# Shaping a nanobody against a DUF4258 protein

Our target is a bacterial DUF4258 domain-containing protein: MIDMERVTRCVASQQYCYSRHGDRERQNDALSLDEVEQCLLNGRIIEQYPDTGRGESCLVVGFSNDGKPIHAVCGNMGEKLLIITVYIPTPPKFITPFERGNPK

Our starting binder is a 123-residue nanobody: EVQLVESGGGLVKPGGSLRLSCAASGFPFSRINMAWFRQAPGKEREFVSAILYRDRTEYADSVKGRFTISRDNAKNSLYLQMNSLRAEDTAVYYCARRQGYGPIGLEEEYAYWGQGTLVTVSS

Backbone model:
Amino acid sequence: MIDMERVTRCVASQQYCYSRHGDRERQNDALSLDEVEQCLLNGRIIEQYPDTGRGESCLVVGFSNDGKPIHAVCGNMGEKLLIITVYIPTPPKFITPFERGNPK
Amino acid sequence: EVQLVESGGGLVKPGGSLRLSCAASGFPFSRINMAWFRQAPGKEREFVSAILYRDRTEYADSVKGRFTISRDNAKNSLYLQMNSLRAEDTAVYYCARRQGYGPIGLEEEYAYWGQGTLVTVSS
Repeated sequence: MIDMERVTRCVASQQYCYSRHGDRERQNDALSLDEVEQCLLNGRIIEQYPDTGRGESCLVVGFSNDGKPIHAVCGNMGEKLLIITVYIPTPPKFITPFERGNPK
Repeated sequence: EVQLVESGGGLVKPGGSLRLSCAASGFPFSRINMAWFRQAPGKEREFVSAILYRDRTEYADSVKGRFTISRDNAKNSLYLQMNSLRAEDTAVYYCARRQGYGPIGLEEEYAYWGQGTLVTVSS
């Protein structure tokens, strides 16, 4: 499983990359690279996703200094951390930044 | 192997000053949110001060204007300058590394703690 110490080490040492989708989602939500790095360095994993054929991943939640909630889904690309997607969590999918909604 | 080691505690008279230090190792110190907490005998541990992203600082109301948090990233050290000390400041002071997204004053937002350093303010 990916833990926060791996996330923190990879981000601090620049051993990470964005997927094409993740970079687009970040830009769609107007999140700077610096804001996402702060989320990853100081955040907390709230969900773990086991490998079901596409690799393991986790959901990190954090906040920017100005209070924007940020979700980052992190996986692996070899030794590097892969940022699979990044977004600002909103209802109905997430009731709060920490709590998944139950639409169906 | 995150380690936090506090030092600089001691006995001081009311109105005096002390500077606490926290030596940090095992993590990328310069961008990690850090805080000081304290615990007086028979009381719950309480928030004192935090230094956050881009060195934004926060203080408990009881210490604001008297205490100053700072860090030296070259030395991986966190500091608390305590001035105008009062008997009510007597406590064990703890250095803590924040890893979370909740209120900065909640203990559960801090994953790593030092062993503490005792500050006694007494005549």

The site combines helical residues, including the target's Glu5, Asp34, Glu37 and Asn42, with strand residues Arg44, Ile46, Val61 and Phe63. Numbering runs sequentially along each chain, without an antibody scheme.

Every structure here is computed, so every effect on binding is a prediction rather than a measurement. We build each mutant on the best design so far, the parent, and compare the two. Our first parent cannot be placed reliably on the target.

## 1. Asn33Ser

We begin in CDR1, where Asn33 has no contacts we can trust. What Asn33Ser does to predicted binding is weaken it. The mutant's placement is also uncertain, so the structures offer no explanation.

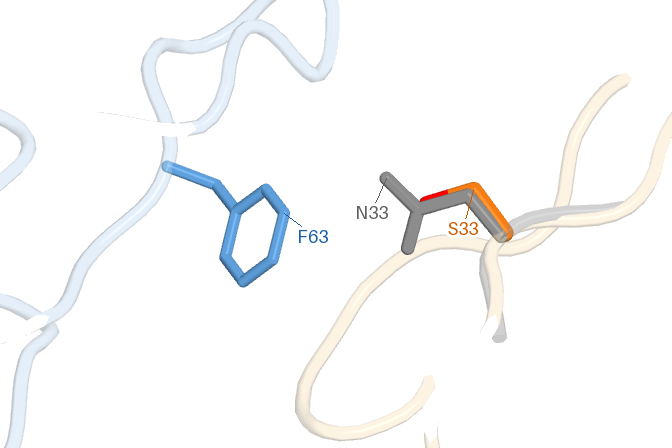
Asn33Ser near target Phe63, with the old binder laid onto the new pose, the old side chain gray, the new one orange and the target blue. Here and below, any dashes link polar atoms that lie close in one sampled model; some don't hold up in repeat predictions, and the text doesn't count them.

## 2. Arg98Phe/Tyr101Phe

Next come two CDR3 residues, again without assignable partners. Predicted binding under Arg98Phe/Tyr101Phe is greatly improved, and this becomes the parent.

The binder now has a defined pose. Its Phe98 rests on target Asn42, while Phe101 lies against the target's Arg44, Ile46, Val61, Phe63 and Phe98. That largely hydrophobic patch plausibly suits a ring with no hydroxyl to bury, but we cannot divide the credit between the substitutions.

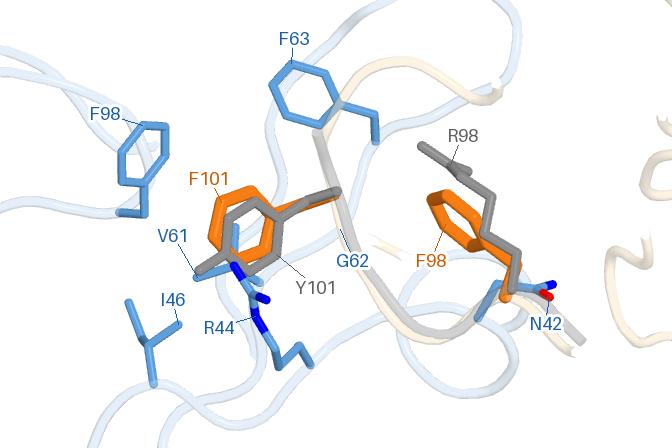
Arg98Phe/Tyr101Phe with target Asn42, Arg44, Ile46, Val61, Phe63 and Phe98.

## 3. Leu52Ile

Leu52, in CDR2, has no consistent contact with the target. According to the prediction, Leu52Ile makes the binder better at holding the target, so we carry it forward. Isoleucine finds no steady partner either. Its branching might support the loop, but contacts don't explain the gain.

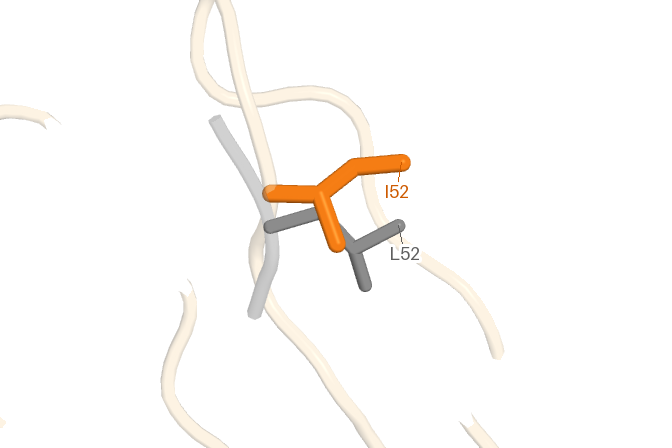
Leu52Ile, with no target residue near enough to draw.

## 4. Arg54Thr

Arg54, also in CDR2, grazes target Asp34. Arg54Thr is predicted to weaken binding. Threonine just reaches target Asn65, and binder Asn33 stops resting on target Asn42. Losing a positive charge near an acidic residue may contribute.

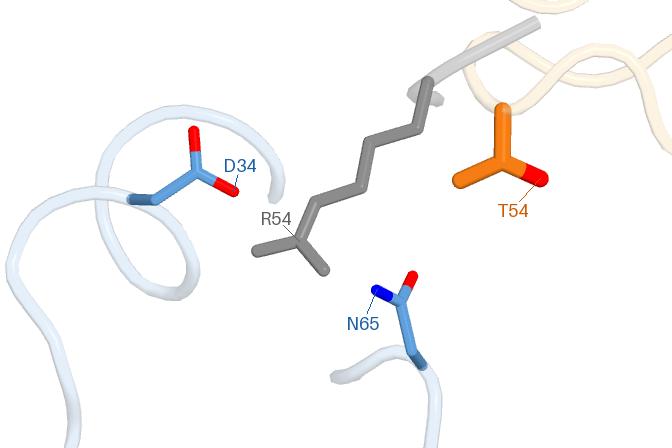
Arg54Thr with target Asp34 and Asn65.

## 5. Gln99Tyr

In CDR3, Gln99 lies against target Met4 and makes a backbone hydrogen bond to Arg44. Modelled binding under Gln99Tyr is severely impaired. No dependable pose remains, perhaps because a rigid ring cannot fit where the slender glutamine does.

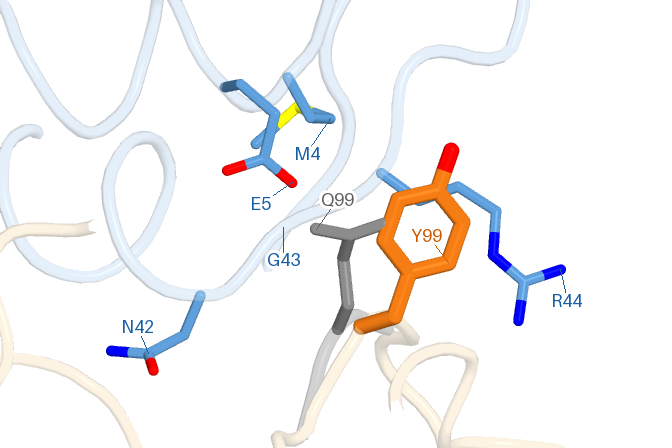
Gln99Tyr with target Met4, Glu5, Asn42 and Arg44.

## 6. Gly100Tyr

Next door, Gly100 hydrogen-bonds to target Asn42, backbone to backbone. According to the prediction, Gly100Tyr makes the binder much worse at holding the target. Its placement becomes uncertain. Such a close approach of the backbones probably leaves little room for a side chain.

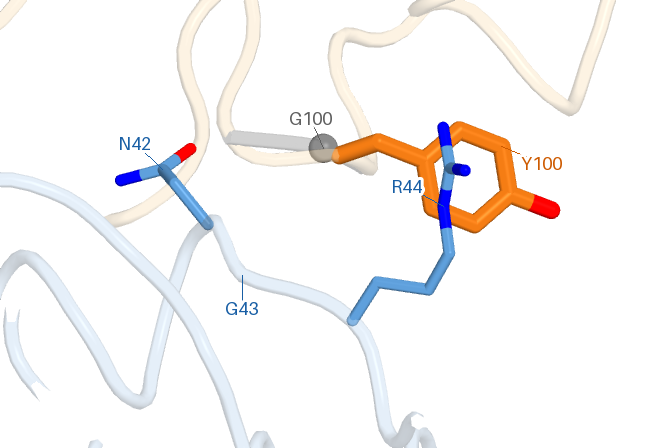
Gly100Tyr laid onto the parent's pose, with target Asn42, Gly43 and Arg44.

## 7. Phe101Val

In this parent, Phe101 touches the target's Arg44, Ile46, Val61 and Phe98. What Phe101Val does to computed binding is weaken it. Valine stays on the patch, trading Ile46 for Phe63, but binder Gln99 and Glu108 lose their backbone hydrogen bonds to target Arg44. The loop may shift to seat the shorter side chain.

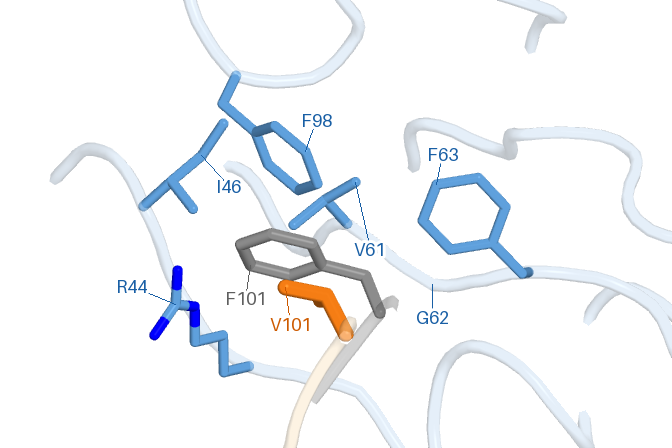
Phe101Val with target Arg44, Ile46, Val61, Phe63 and Phe98.

## 8. Tyr53Phe/Phe101Trp

Tyr53, in CDR2, leans on target Gln38 and Asn65, while Phe101 covers the hydrophobic patch. Predicted binding under Tyr53Phe/Phe101Trp is greatly impaired.

Phe53 keeps only Asn65. Trp101 meets the target's Val61, Phe63 and Phe98 but misses Arg44 and Ile46, and binder Glu109 loses its salt bridge to Arg44. The missing hydroxyl, the larger ring or both could be responsible.

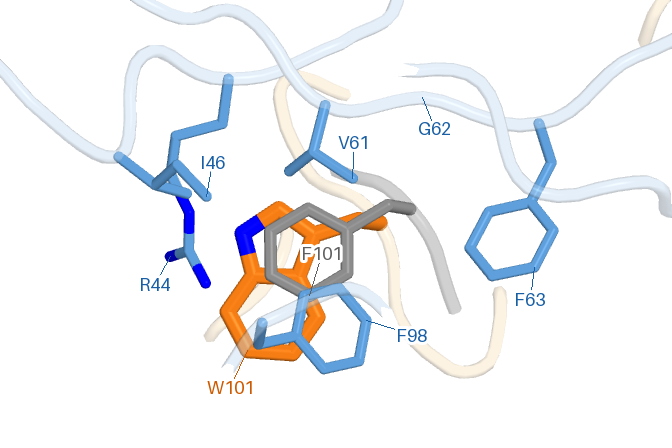
Phe101Trp with target Arg44, Ile46, Val61, Phe63 and Phe98.

## 9. Glu109Trp

Now consider Glu109 itself, the CDR3 residue salt-bridged to target Arg44. According to the prediction, Glu109Trp makes the binder better at holding the target, and it joins the parent.

Tryptophan lies against the same arginine. Arginine offers a flat face as well as a charge, and covering it may be worth more than a salt bridge that competes with water.

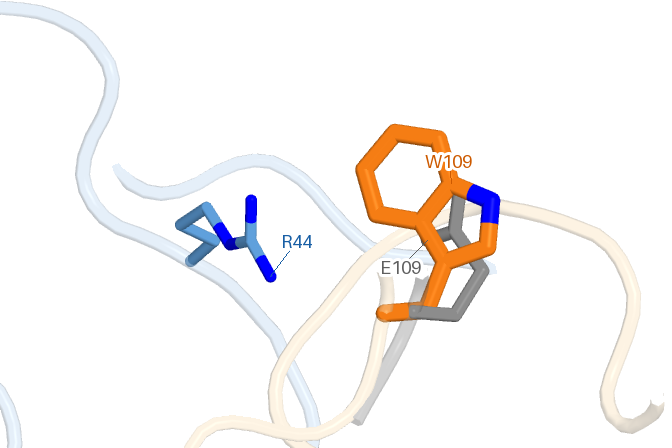
Glu109Trp with target Arg44.

## 10. Phe101Leu

Phe101 now contacts the target's Arg44, Ile46, Val61, Gly62, Phe63 and Phe98. Phe101Leu is expected to weaken binding sharply. Leucine reaches only Arg44 and Val61, and binder Gln99 loses a hydrogen bond that it makes to target Glu5 in this parent. Being hydrophobic is apparently not enough here.

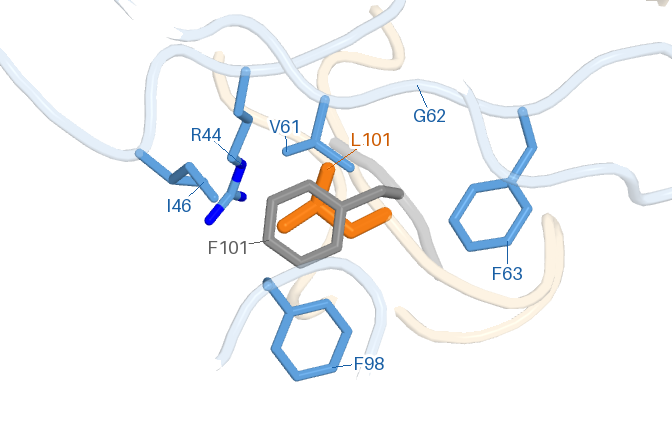
Phe101Leu with target Arg44, Ile46, Val61, Phe63 and Phe98.

## 11. Asn33Ile/Gln99Leu

Asn33 touches target Asn42 and shares a backbone hydrogen bond with it, while Gln99 engages target Met4, Glu5 and Arg44. Computed binding under Asn33Ile/Gln99Leu is severely impaired. The mutant has no reliable pose. Replacing two amides with hydrocarbons may disrupt a polar network, though this pair cannot tell us each one's share.

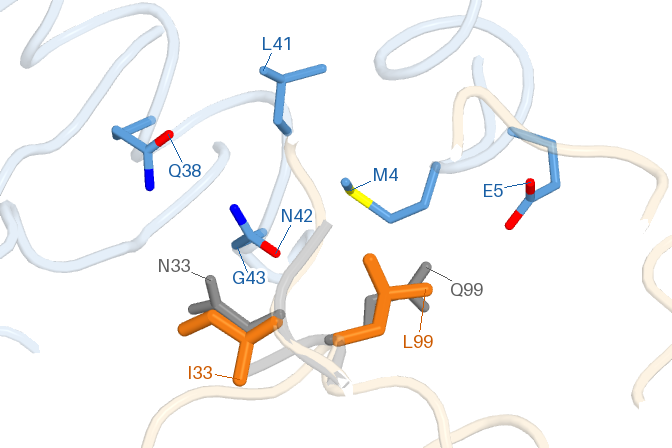
Asn33Ile/Gln99Leu laid onto the parent's pose, with target Met4, Glu5, Gln38 and Asn42.

## 12. Tyr110Ile

Tyr110, in CDR3, only brushes target Arg44. According to the prediction, Tyr110Ile leaves the binder far worse at holding the target. We lose any trustworthy placement, which so faint a contact doesn't explain. Perhaps the tyrosine braces CDR3 itself.

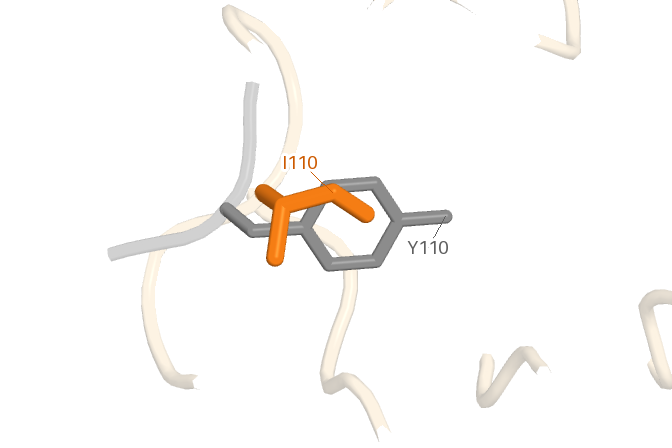
Tyr110Ile, with no target residue near enough to draw.

## 13. Phe101Met

We return to Phe101 on its hydrophobic patch. What Phe101Met does to predicted binding is weaken it greatly. Methionine keeps the target's Ile46, Val61, Phe63 and Phe98 but misses Arg44 and Gly62. Binder Arg31 also loses its salt bridge to target Asp34, and Gln99 its bond to target Glu5. A flexible chain may position the binder less precisely than a ring.

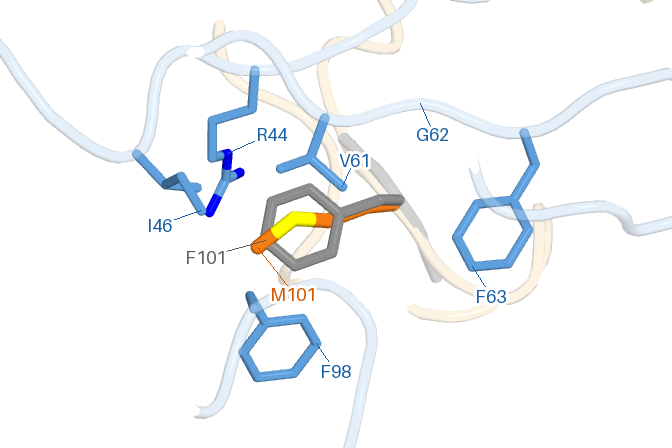
Phe101Met with target Arg44, Ile46, Val61, Phe63 and Phe98.

## 14. Arg31Lys

Arg31, in CDR1, forms salt bridges with target Asp34 and Glu37, touches Leu41 and makes a backbone hydrogen bond to Asn42. Modelled binding under Arg31Lys is impaired. Lysine retains all these partners except Asp34, and binder Gln99 loses its bond to target Glu5. Arginine's broad head probably spans the two acids better.

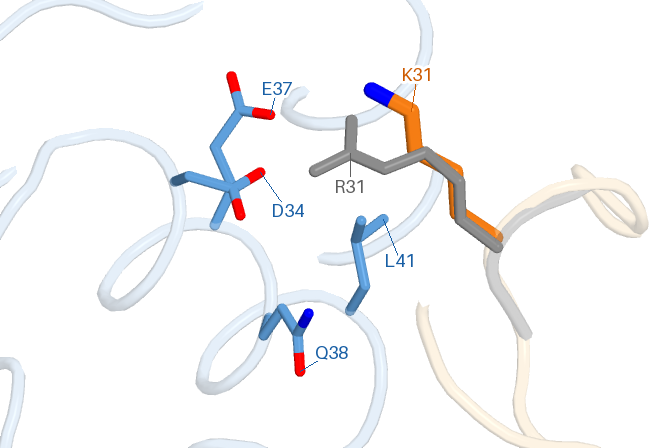
Arg31Lys with target Asp34, Glu37, Gln38 and Leu41.

## 15. Gln99Leu

Here we change only Gln99, the partner of target Met4, Glu5 and Arg44. According to the prediction, Gln99Leu makes the binder much worse at holding the target. Leucine keeps Met4 and the backbone bond to Arg44, and adds Asn42, but its side chain cannot hydrogen-bond to Glu5. Extra packing seems a poor exchange for the polar tip.

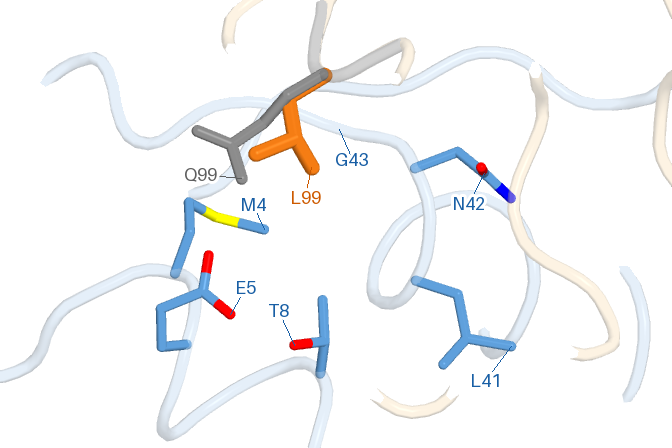
Gln99Leu with target Met4, Glu5, Thr8 and Asn42.

## 16. Phe101Trp

Phe101, spread across the patch from target Arg44 to Phe98, now becomes tryptophan on its own. What Phe101Trp does to computed binding is weaken it. Tryptophan keeps every partner but target Ile46, while the binder's Phe98 comes off target Asn42. The larger ring may nudge the loop out of place.

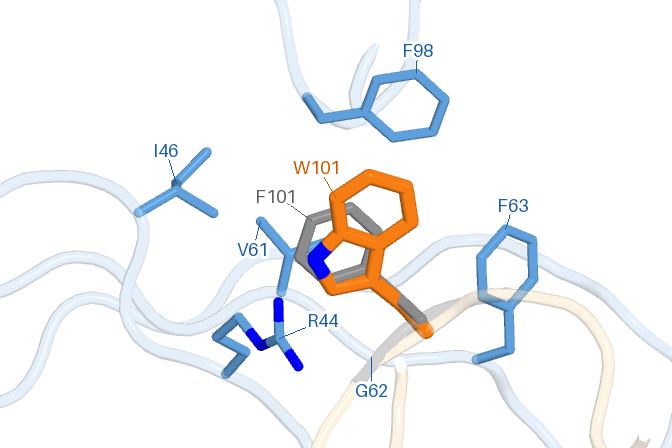
Phe101Trp with target Arg44, Ile46, Val61, Gly62, Phe63 and Phe98.

## 17. Gln99Gly

This substitution removes the side chain that reaches target Met4 and Glu5. Predicted binding under Gln99Gly is greatly impaired. No convincing pose emerges, plausibly because glycine both gives up those contacts and loosens the loop.

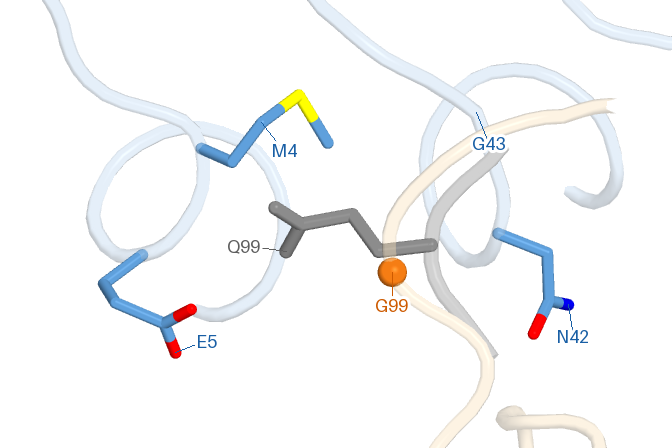
Gln99Gly laid onto the parent's pose, with target Met4, Glu5 and Asn42.

## 18. Ile32Leu/Gly100Ala

Ile32, in CDR1, rests on target Leu41, and Gly100 pairs with the backbone of target Asn42. According to the prediction, Ile32Leu/Gly100Ala makes the binder far worse at holding the target. Its position is no longer clear. Crowding at residue 100 would fit the tyrosine result, but Ile32Leu may also contribute.

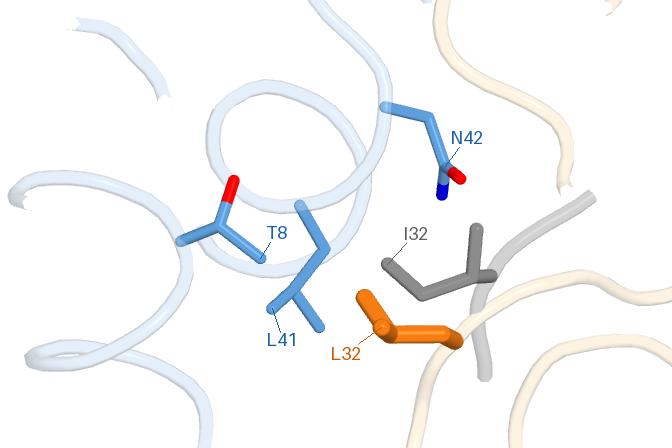
Ile32Leu with target Thr8, Leu41 and Asn42.

## What this target wants

The best design is mutant 9, carrying Leu52Ile/Arg98Phe/Tyr101Phe/Glu109Trp. It has a confidently modelled interface and far better predicted binding than the start.

Here is its sequence: EVQLVESGGGLVKPGGSLRLSCAASGFPFSRINMAWFRQAPGKEREFVSAIIYRDRTEYADSVKGRFTISRDNAKNSLYLQMNSLRAEDTAVYYCARFQGFGPIGLEEWYAYWGQGTLVTVSS

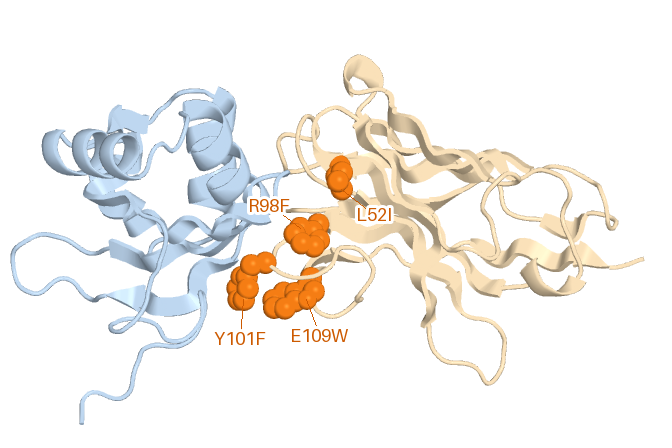
The final complex, with the target pale blue, the binder pale orange and side chains that differ from the start as orange spheres.

The predictions favor a CDR3 with phenylalanine at 101 on the hydrophobic patch, glycine at 100 against the backbone of target Asn42, and glutamine at 99 reaching target Met4 and Glu5. They prefer tryptophan to glutamate at 109, against target Arg44. Phenylalanine at binder position 98 belongs to this arrangement, though it is never tested alone.

Outside CDR3, they favor arginine at 31 to span target Asp34 and Glu37. They also favor the binder's Ile52 and Arg54, which, like Tyr110, matter despite little or no target contact.

They argue against aliphatic side chains or a larger ring at 101, bulk at 100, and tyrosine, leucine or glycine at 99. This target appears to want aromatic cover over its strands, with polar and charged partners preserved along its helices.